The target was a DUF6314 domain-containing protein from Planctomycetia; the sequence shown may be one domain of it.

Target sequence: MDTNYNLITLWQRLSAVNSLSFESTSKTDASGWSGEGRGQVVVETRDATTILFHELGQWQQNGGKQLAFSNVYRWTALHEVDGLRLEHLRFGSEQPVYLFDLRQNGEATWLSVEPHVCRQDLYAAVMTLTVDELQLRWTIEGPGKDECIDYVYY

The binder was a 66-residue minibinder.

Starting design: MKLRKKYEVGYDYDEGPVAAIQYDVDEDGNETVVASIWYAPYTPDYIEEVSEEEYERVVKDLEEPQ

Here is the predicted structure of the unmutated complex.
């Protein structure tokens, strides 16, 4: 069995995603923005190296309300460096917001190269492939914010 | 039945508005979410009750990613 993952395998797994779930945890407690999400991913292939993740679903706050959520990510394959680029398209495809590049660090793990710095907040990610799942852990750290969001794409 | 509307917006200090929520509020004060949008994974730093006008402006911003 081949347990060595590479960018080609990662890209195939990204392109085949149709669902997501996540757990959000806020360590700043007072916000209460901890909960679980489930939803769908529609993958839009733009070209050989570019796909969009259109994410929609419902998030259940722990002990609280249920909210709809959405997001649009753009993933770009960086074949020359065996890496990925991640951007969000909240403001449309003409105004992408660059987040970070990911590089392989281990047999099944890709790490953000440098955190995305937005004023005082640092956004970083760890992506892990398993046999059945693509896992993406976000960490957001800043004054008054200490968040972890664990996505599973499948 | 007499329901009032309540509107909230969640703000990220750096990204601005990231969530908008509309509630029906019954006579006993029970709140039911009737519309919402959250641009995950951007969690709010704080949530404020806002006017209907501000809610509608934020919803438009969050729904129109152009």
């Amino acid at each position: 069995m081949d347990t060595n993952y590479n960018l080609i395998t990662l890209w195939q797994r990204l392109s085949a995603v149709n669902s997501l779930s996540f757990e959000s945890t806020s360590k700043t407690d007072a916000s209460g923005w901890s909960g679980e999400g489930r939803g769908q991913v529609v993958v839009e292939t733009r070209d050989a190296t570019t796909i969009l993740f259109h994410e929609l679903g419902q998030w259940q706050q722990n002990g609280g309300k249920q909210l709809a959520f959405s997001n649009v990510y753009r993933w770009t394959a960086l074949h020359e460096v065996d890496g990925l680029r991640l951007e969000h398209l909240r403001f449309g495809s003409e105004q992408p917001v660059y987040l970070f590049d990911l590089r392989q660090n281990g047999e099944a793990t890709w790490l953000s190269v440098e955190p995305h710095v937005c004023r005082q907040d640092l956004y970083a990610a760890v992506m892990t492939l398993t046999v059945d799942e693509l896992q993406l852990r976000w960490t957001i750290e800043g004054p008054g914010k200490d968040e972890c969001i664990d996505y599973v794409y499948y | 039945m007499k329901l009032r509307k309540k509107y909230e917006v969640g703000y990220d200090y750096d990204e601005g508005p990231v969530a908008a929520i509309q509630y029906d509020v019954d006579e006993d004060g029970n709140e039911t979410v009737v519309a919402s949008i959250w641009y995950a994974p951007y969690t709010p730093d704080y949530i404020e009750e806002v006017s209907e006008e501000e809610y509608e402006r934020v919803v438009k911003d969050l729904e129109e990613p152009q």

Structures and outcomes alike were computed, not measured: each candidate was judged on a predicted model of the complex and on how favorable its interface looked there.

In the starting model, the binder laid strand 3 and the loop after it across the target's strands. At the center, binder W38 sat among the target's aromatic residues F22, W33, W59 and F69, while its backbone paired with target A68 and S70. Beside it, S36 reached the backbone of target A68, and A40 touched F69. Y39 bonded to target N71 and met R90, and Y42 lay against H88 and Y123. At one edge, an acidic loop approached a mixed-charge patch: binder D12 and D45 formed salt bridges with target K145, but D12 and D14 also lay near the like-charged D121. The helix end touched target R90 and G92 through P65.

## Trial 1: positions 37, 39 and 65

This candidate carried I37→V and Y39→H in strand 3 and P65→S at the helix end. It ranked level with the starting design, which remained the running best. V37 kept the same light touch on target A68 and S70. Y39 had bonded to N71 and to the backbone of V72 and R90; H39 kept only R90, by contact and a hydrogen bond. S65 held the backbone pairing with G92 and added a side-chain bond to the backbone of R90. The binder's Q66 also picked up N71 and V72, so gains and losses may simply have offset each other.

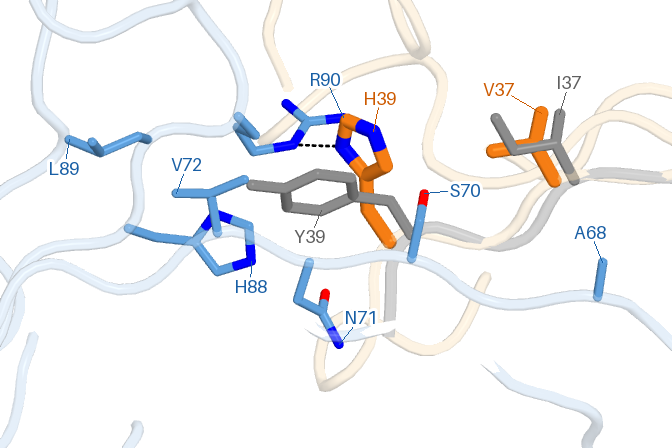
Close-up of Y39→H and I37→V near target A68, S70, N71 and R90, with the old side chain gray, the new one orange and the target's residues blue. These views use one predicted model apiece and draw its polar contacts as dashes; the text counts only contacts that most of the models share.

## Trial 2: positions 42, 45 and 65

The mutations were Y42→F in the loop after strand 3, D45→N in strand 4 and P65→S. Together they were predicted to stabilize the complex, and the candidate became the running best. F42 stayed against target H88 and Y123. Y42's hydroxyl had made no hydrogen bond to the target, so its removal probably cost little. N45 gave up the salt bridge with K145 but bonded to the backbone of P143, while D12 still paired with K145 and gained a bond to Y123. S65 kept its contact with R90 but lost the backbone pairing with G92. The three effects cannot be separated.

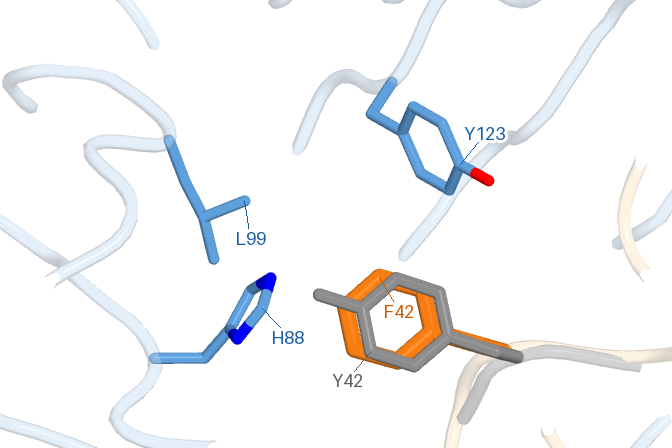
Close-up of Y42→F beside target H88, L99 and Y123.

## Trial 3: positions 15, 41 and 42

Here E15→Q, P41→H and F42→V came together, all in loops. The candidate was expected to be a weaker binder, and the running best stood. Before the change, E15's backbone bonded to target R90, P41 rested against W138 and Y151, and F42 lay on H88 and Y123. The new side chains could not be placed reliably, so their contacts are unknown. One plausible cost is the loss of F42's aromatic ring, since valine is smaller and has none to set against H88 and Y123.

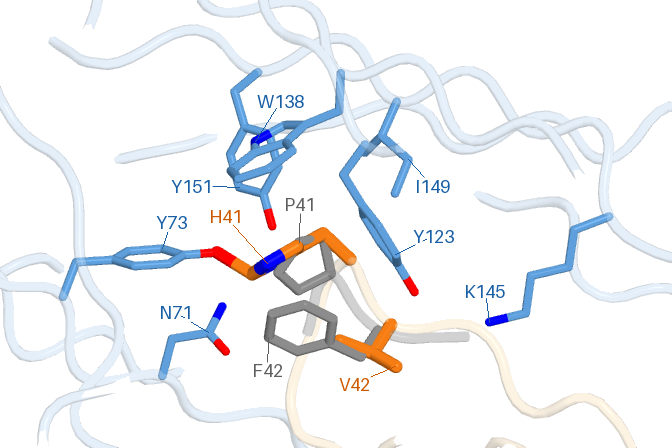
Close-up of P41→H and F42→V near target Y123, W138 and Y151.

## Trial 4: positions 33 and 40

V33→Y in strand 3 was joined by A40→V in the following loop. The pair was predicted to destabilize the complex, leaving the running best in place. V33 had rested on target K65. A40 had touched F69, paired its backbone with S70 and bonded through its backbone to N71. The model did not settle where either new side chain went. Both are bulkier than the ones they replaced, and crowding is a possible reason, though the contacts cannot confirm it.

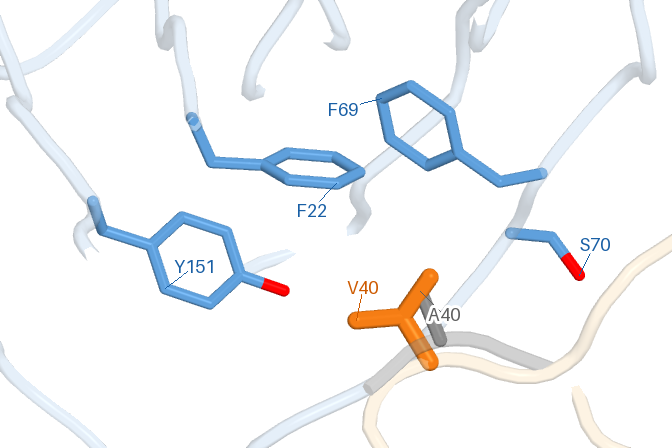
Close-up of A40→V near target F22, F69, S70 and Y151.

## Trial 5: positions 39 and 44

The mutations were Y39→T in strand 3 and P44→F in the loop beyond it. This candidate ranked far lower than the running best, which was kept. Y39 had been a busy residue, bonding to target N71 and to the backbone of V72 and R90 while lying against N71, H88 and R90. P44 had sat on W33. No dependable placement emerged for T39 or F44. Threonine is much shorter than tyrosine and probably could not cover the same ground, but F44 may have contributed as well.

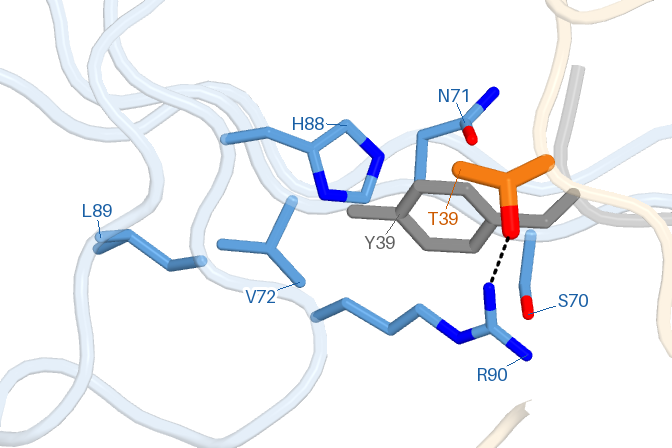
Close-up of Y39→T near target N71, V72, H88 and R90.

## Trial 6: positions 12 and 42

D12→G in the acidic loop was combined with F42→Q. The result was expected to be a weaker binder than the running best, which did not change. D12 had formed a salt bridge with target K145 and a bond to Y123, despite the nearby like charge of D121; G12 held no steady contact. Q42 exchanged F42's packing against H88 and Y123 for a hydrogen bond to R90. That one polar contact probably did not repay the lost charge pairing and aromatic surface.

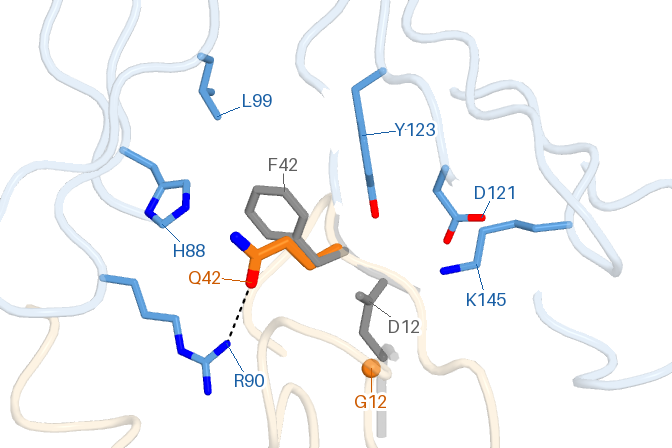
Close-up of F42→Q and D12→G near target H88, R90, D121, Y123 and K145.

## Trial 7: positions 36, 42 and 65

This candidate combined S36→V in strand 3, F42→Y in the loop and S65→Q at the helix end. It ranked far below the running best, which was retained. S36 had lain on target L67 and bonded through its side chain to the backbone of A68. F42 had covered H88 and Y123, and S65 had touched R90. None of the replacements could be positioned with any certainty. Valine's side chain cannot form hydrogen bonds, so the link to A68 was presumably lost, although that alone need not account for so large a drop.

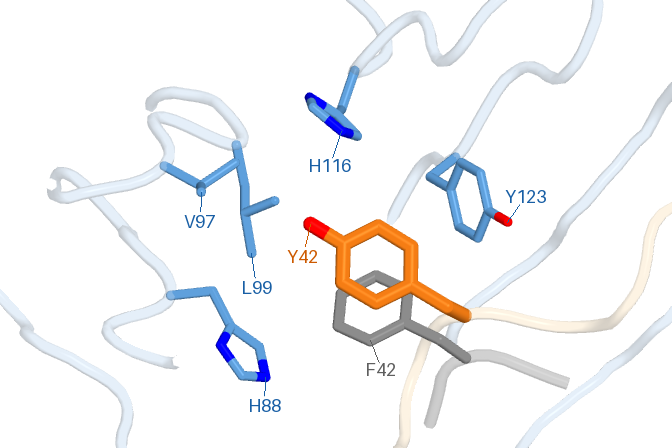
Close-up of F42→Y near target H88, V97, L99 and Y123.

## Trial 8: positions 21, 40 and 47

I21→N in strand 2, A40→S in the loop and I47→T in strand 4 were tried together. The candidate was predicted to form a less stable complex, so the running best carried on. I21 had covered target K65 and L67, I47 had sat against W33, and A40 had touched F69 while its backbone bonded to S70 and N71. The new contacts were left unresolved. A likely cost was the replacement of two greasy isoleucines by more polar side chains facing L67 and W33.

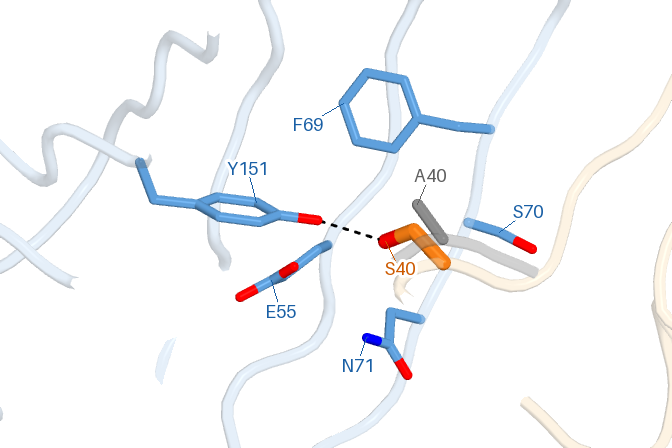
Close-up of A40→S near target F69, S70, N71 and Y151.

## Trial 9: positions 14, 33 and 64

The changes were D14→H in the acidic loop, V33→S in strand 3 and E64→Y in the helix. Against the running best, which survived, this candidate ranked lower. D14 had touched target C118, R119 and D121 and bonded to the backbone of R119 and D121; V33 had covered K65; E64 had only grazed R90 and G92. The new side chains had no trustworthy positions. Losing D14's negative charge beside R119 may have hurt, even with D121 close by.

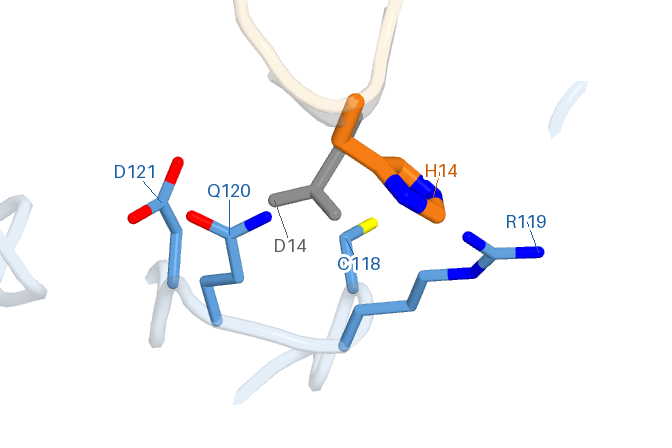
Close-up of D14→H near target C118, R119, Q120 and D121.

## Trial 10: positions 12, 36 and 45

D12→V, S36→F and N45→D made up this candidate, the last of these restoring the starting residue. It was expected to bind more weakly, and the running best held its place. D12 had paired with target K145 and bonded to Y123, S36 had bonded to the backbone of A68 while resting on L67, and N45 had bonded to the backbone of P143. What replaced these contacts is unclear from the model. Valine carries no charge, so the D12 salt bridge with K145 must have gone, a plausible part of the loss.

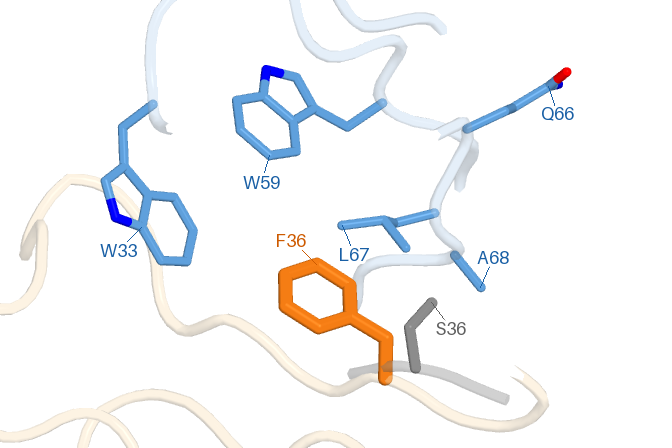
Close-up of S36→F near target W33, W59, L67 and A68.

## Trial 11: positions 39 and 40

Y39→Q at the end of strand 3 was paired with A40→L next to it. The complex was predicted to be far more stable, and this candidate became the running best. Q39 kept a hydrogen bond to target R90 but gave up Y39's links to N71, H88 and V72. L40 reached F22, F69 and I149, where A40 had touched only F69; its backbone bonded to N71 and H88 but no longer paired with S70. Nearby, binder E15 gained a salt bridge with R90. The larger greasy side chain at 40 probably helped, but the trial does not isolate it from Q39.

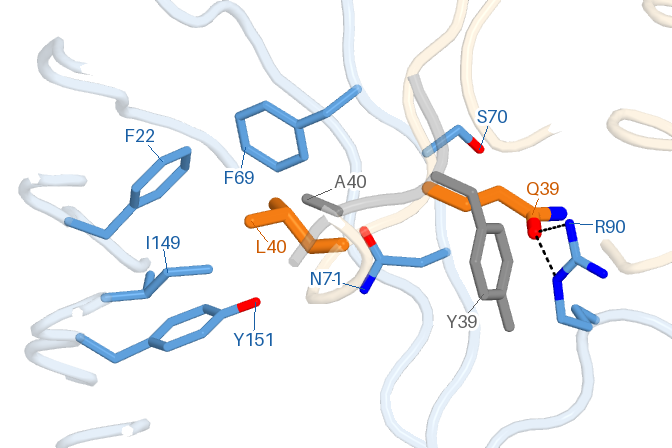
Close-up of A40→L and Y39→Q near target F22, F69, R90 and I149.

## Trial 12: positions 14 and 39

This time D14→R in the acidic loop accompanied Q39→R in strand 3. The pair was predicted to destabilize the complex severely, and the running best was untouched. D14 had bonded to the backbone of target Q120 and D121; R14 lay against C118 and R119 instead. R39 gained contact with H88 and kept R90, but now set like charge against it. Elsewhere, D12 lost its bond to Y123 and L40 its contact with I149. Adding positive charge beside R90 and R119 is the likeliest fault.

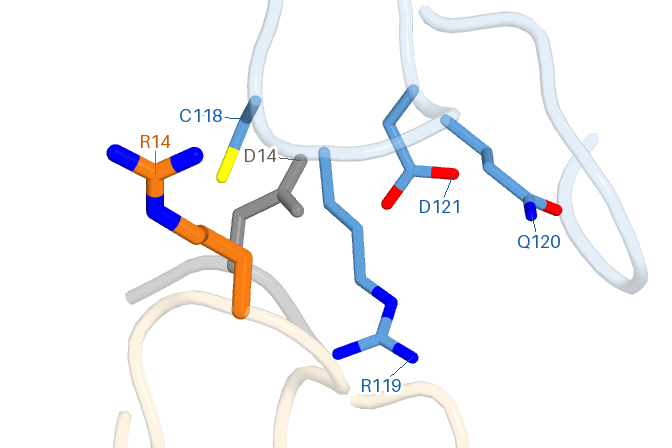
Close-up of D14→R near target C118, R119, Q120 and D121.

## Trial 13: positions 13, 43 and 64

Y13→D in the acidic loop, T43→I in the loop after strand 3 and E64→K in the helix were introduced together. The candidate ranked higher and took over as the running best. D13 moved from target P143 to Q120. I43 kept T43's contacts with W33 and E147, as well as its backbone bond to K145, and added contact with K145's side chain. K64 touched F91, where E64 had held nothing steady. Some contacts were lost, including N45's bond to P143. I43's greasier surface beside W33 may have contributed, but the gain belongs to the group.

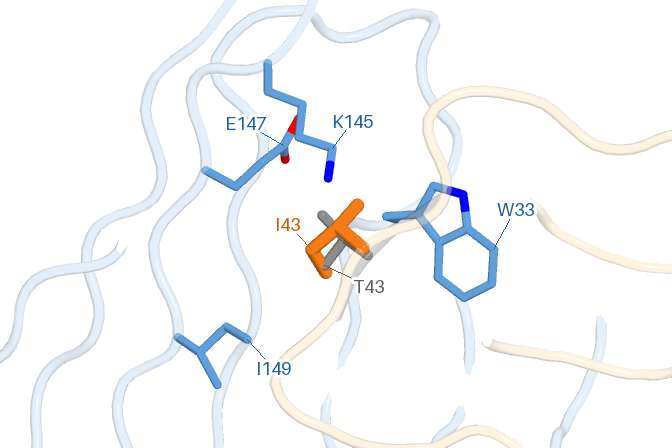
Close-up of T43→I near target W33, K145, E147 and I149.

## Trial 14: positions 14, 15 and 36

The candidate brought together D14→N, E15→L and S36→M. It was expected to be a far weaker binder, so the running best remained. M36 actually gained contact with target W33 and W59 and kept L67, but S36's side-chain bond to A68 gave way to a backbone pairing. N14 kept only C118. L15 touched R90, F91 and V97 but lost E15's salt bridge with R119, which binder D13 took up instead. D12 let go of both K145 and Y123. Weaker charge pairing at this edge probably outweighed the extra greasy contact.

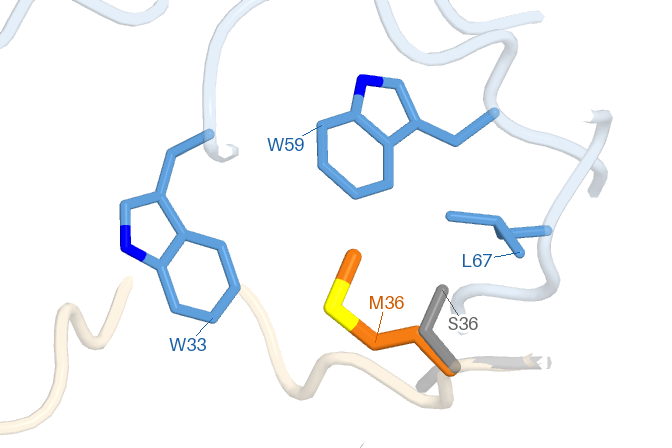
Close-up of S36→M near target W33, W59 and L67, with the old binder laid onto the new pose.

## Trial 15: positions 23, 40 and 65

Y23→N in strand 2, L40→S in the loop and S65→E at the helix end were combined. No real change in binding was predicted, and the running best was kept. N23 preserved Y23's hydrogen bond to target K65. S40 lost L40's contact with F22 but still touched F69, bonded to N71 and regained the backbone pairing with S70. E65 stayed on R90 and left V72. Binder E8 and E31 both formed salt bridges with K65. These new polar contacts may have balanced the lost greasy ones.

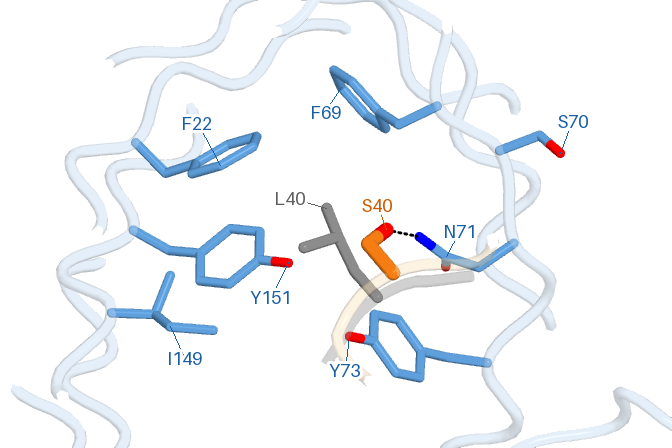
Close-up of L40→S near target F22, F69, S70 and N71.

## Trial 16: positions 39, 40 and 45

In this candidate Q39→A and L40→A sat side by side, with N45→W in strand 4. It ranked far lower, and the running best continued. A39 lost Q39's hydrogen bond to target R90 and its packing there. A40 kept backbone bonds to N71 and H88 and added one to Y73, but no longer covered F22 or F69. W45 gained contact with D121 and K145 and a bond to D121. The two small alanines probably gave up more than the tryptophan returned.

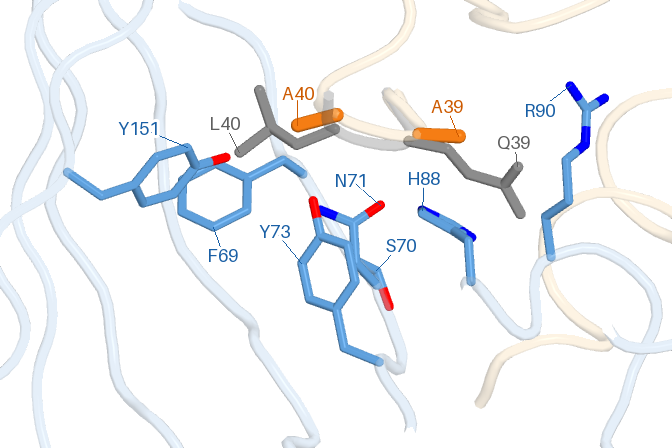
Close-up of L40→A and Q39→A near target F69, N71, Y73, H88 and R90.

## Trial 17: positions 21, 38 and 42

I21→W, W38→L and F42→Y were made together. The complex was predicted to be far less stable, and the running best stayed put. W21 added contact with target W33 to I21's hold on L67. L38 kept the backbone pairing with A68 and S70, and still touched W59 and F69, but lost F22 and W33. Y42 held H88, R90 and Y123 but not L99. Leucine is smaller than tryptophan and has no aromatic ring, so a poorly filled center is a reasonable suspicion.

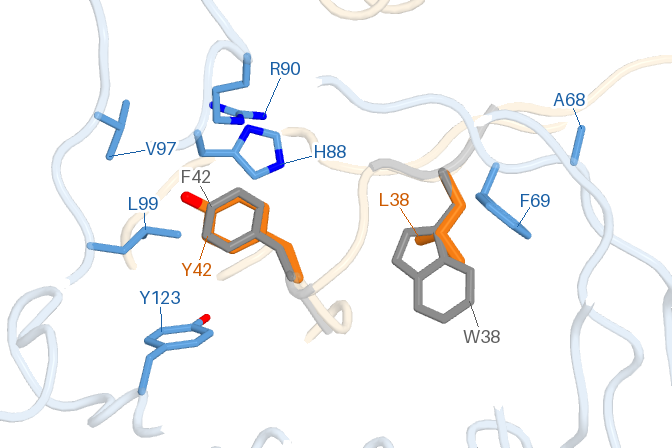
Close-up of W38→L and F42→Y near target F69, H88, L99 and Y123.

## Trial 18: positions 33, 42 and 45

The mutations were V33→Y in strand 3, F42→L in the loop and N45→Y in strand 4. This candidate was expected to bind far more weakly, leaving the running best as it was. V33 had covered target K65 and L67, F42 had met H88, R90, L99 and Y123, and N45 had made only slight contact around P143. The new arrangement could not be modelled reliably, so contacts do not explain the drop. Loss of the aromatic ring at 42 is one possible factor.

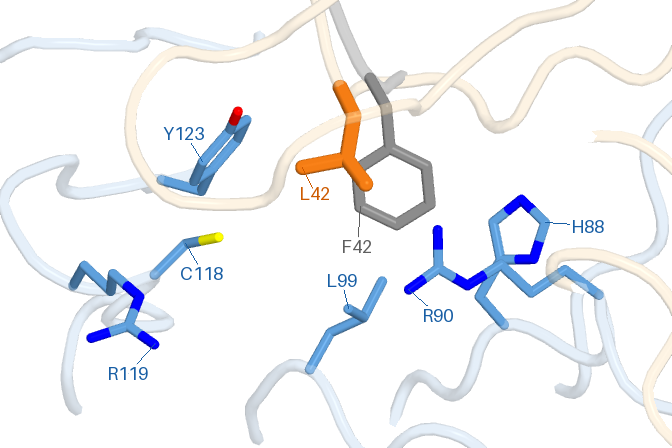
Close-up of F42→L near target H88, R90, L99 and Y123.

## Trial 19: positions 8, 13 and 36

E8→V in strand 1, D13→N in the acidic loop and S36→E in strand 3 formed this candidate. It ranked far below the running best, which was not replaced. V8 lost a faint contact with target K65, while N13 stayed on Q120. E36 kept both L67 and the side-chain bond to the backbone of A68, and even touched A68 itself. W38, however, lost F22. These contacts do not account for so large a fall; a charge placed against greasy L67 may be part of it.

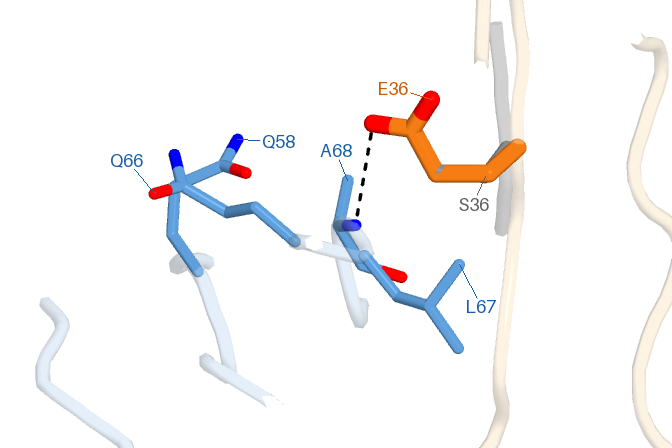
Close-up of S36→E near target Q58, Q66, L67 and A68.

## The overall best

The best design was the candidate from trial 13, which ranked far higher than the starting design.

Final design: MKLRKKYEVGYDDDEGPVAAIQYDVDEDGNETVVASIWQLPFIPNYIEEVSEEEYERVVKDLEKSQ

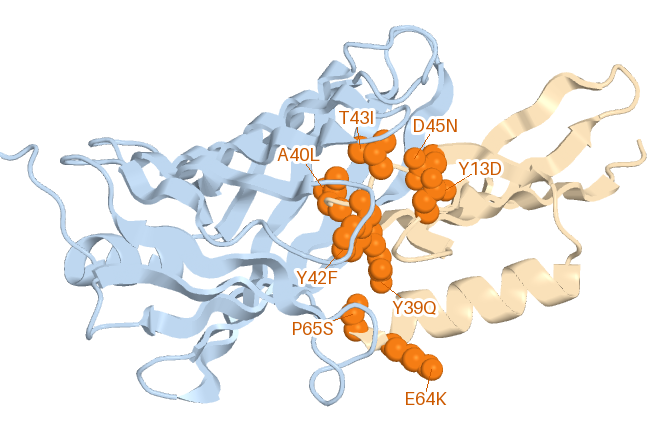
The whole final complex, with the target pale blue, the binder pale orange and the side chains that differ from the start shown as orange spheres.

## What this target wants from a binder

Mutations always came in groups, so these lessons are what the predictions favor, not proven single effects.

The center wants greasy and aromatic surface. W38 fills the space among target F22, W33, W59 and F69, and its one replacement, leucine, appeared in a much weaker candidate. At 40, leucine arrived with the largest gain; valine and alanine appeared in weaker candidates, but serine once held level, so leucine is favored rather than required. At 42, phenylalanine suits H88, L99 and Y123: valine, glutamine, leucine and a return to tyrosine all came with losses. I21, V33 and I43 supply further greasy contact.

Position 36 wants a small polar side chain. Serine bonds to the backbone of A68, and valine, phenylalanine, methionine and glutamate all accompanied lower rankings.

The edge near R90, R119 and K145 favors acids at 12, 14 and 15, even with D121 close by; every candidate replacing one ranked lower. At 39, uncharged glutamine meets R90 well, histidine held level in the starting context, and threonine, arginine and alanine went with large losses. Asparagine is favored at 45 over aspartate, tryptophan or tyrosine. Positions 23 and 65 look more tolerant.

What to avoid is added positive charge beside R90 and R119, lost aromatic surface at 38 and 42, and bulk or charge at 36.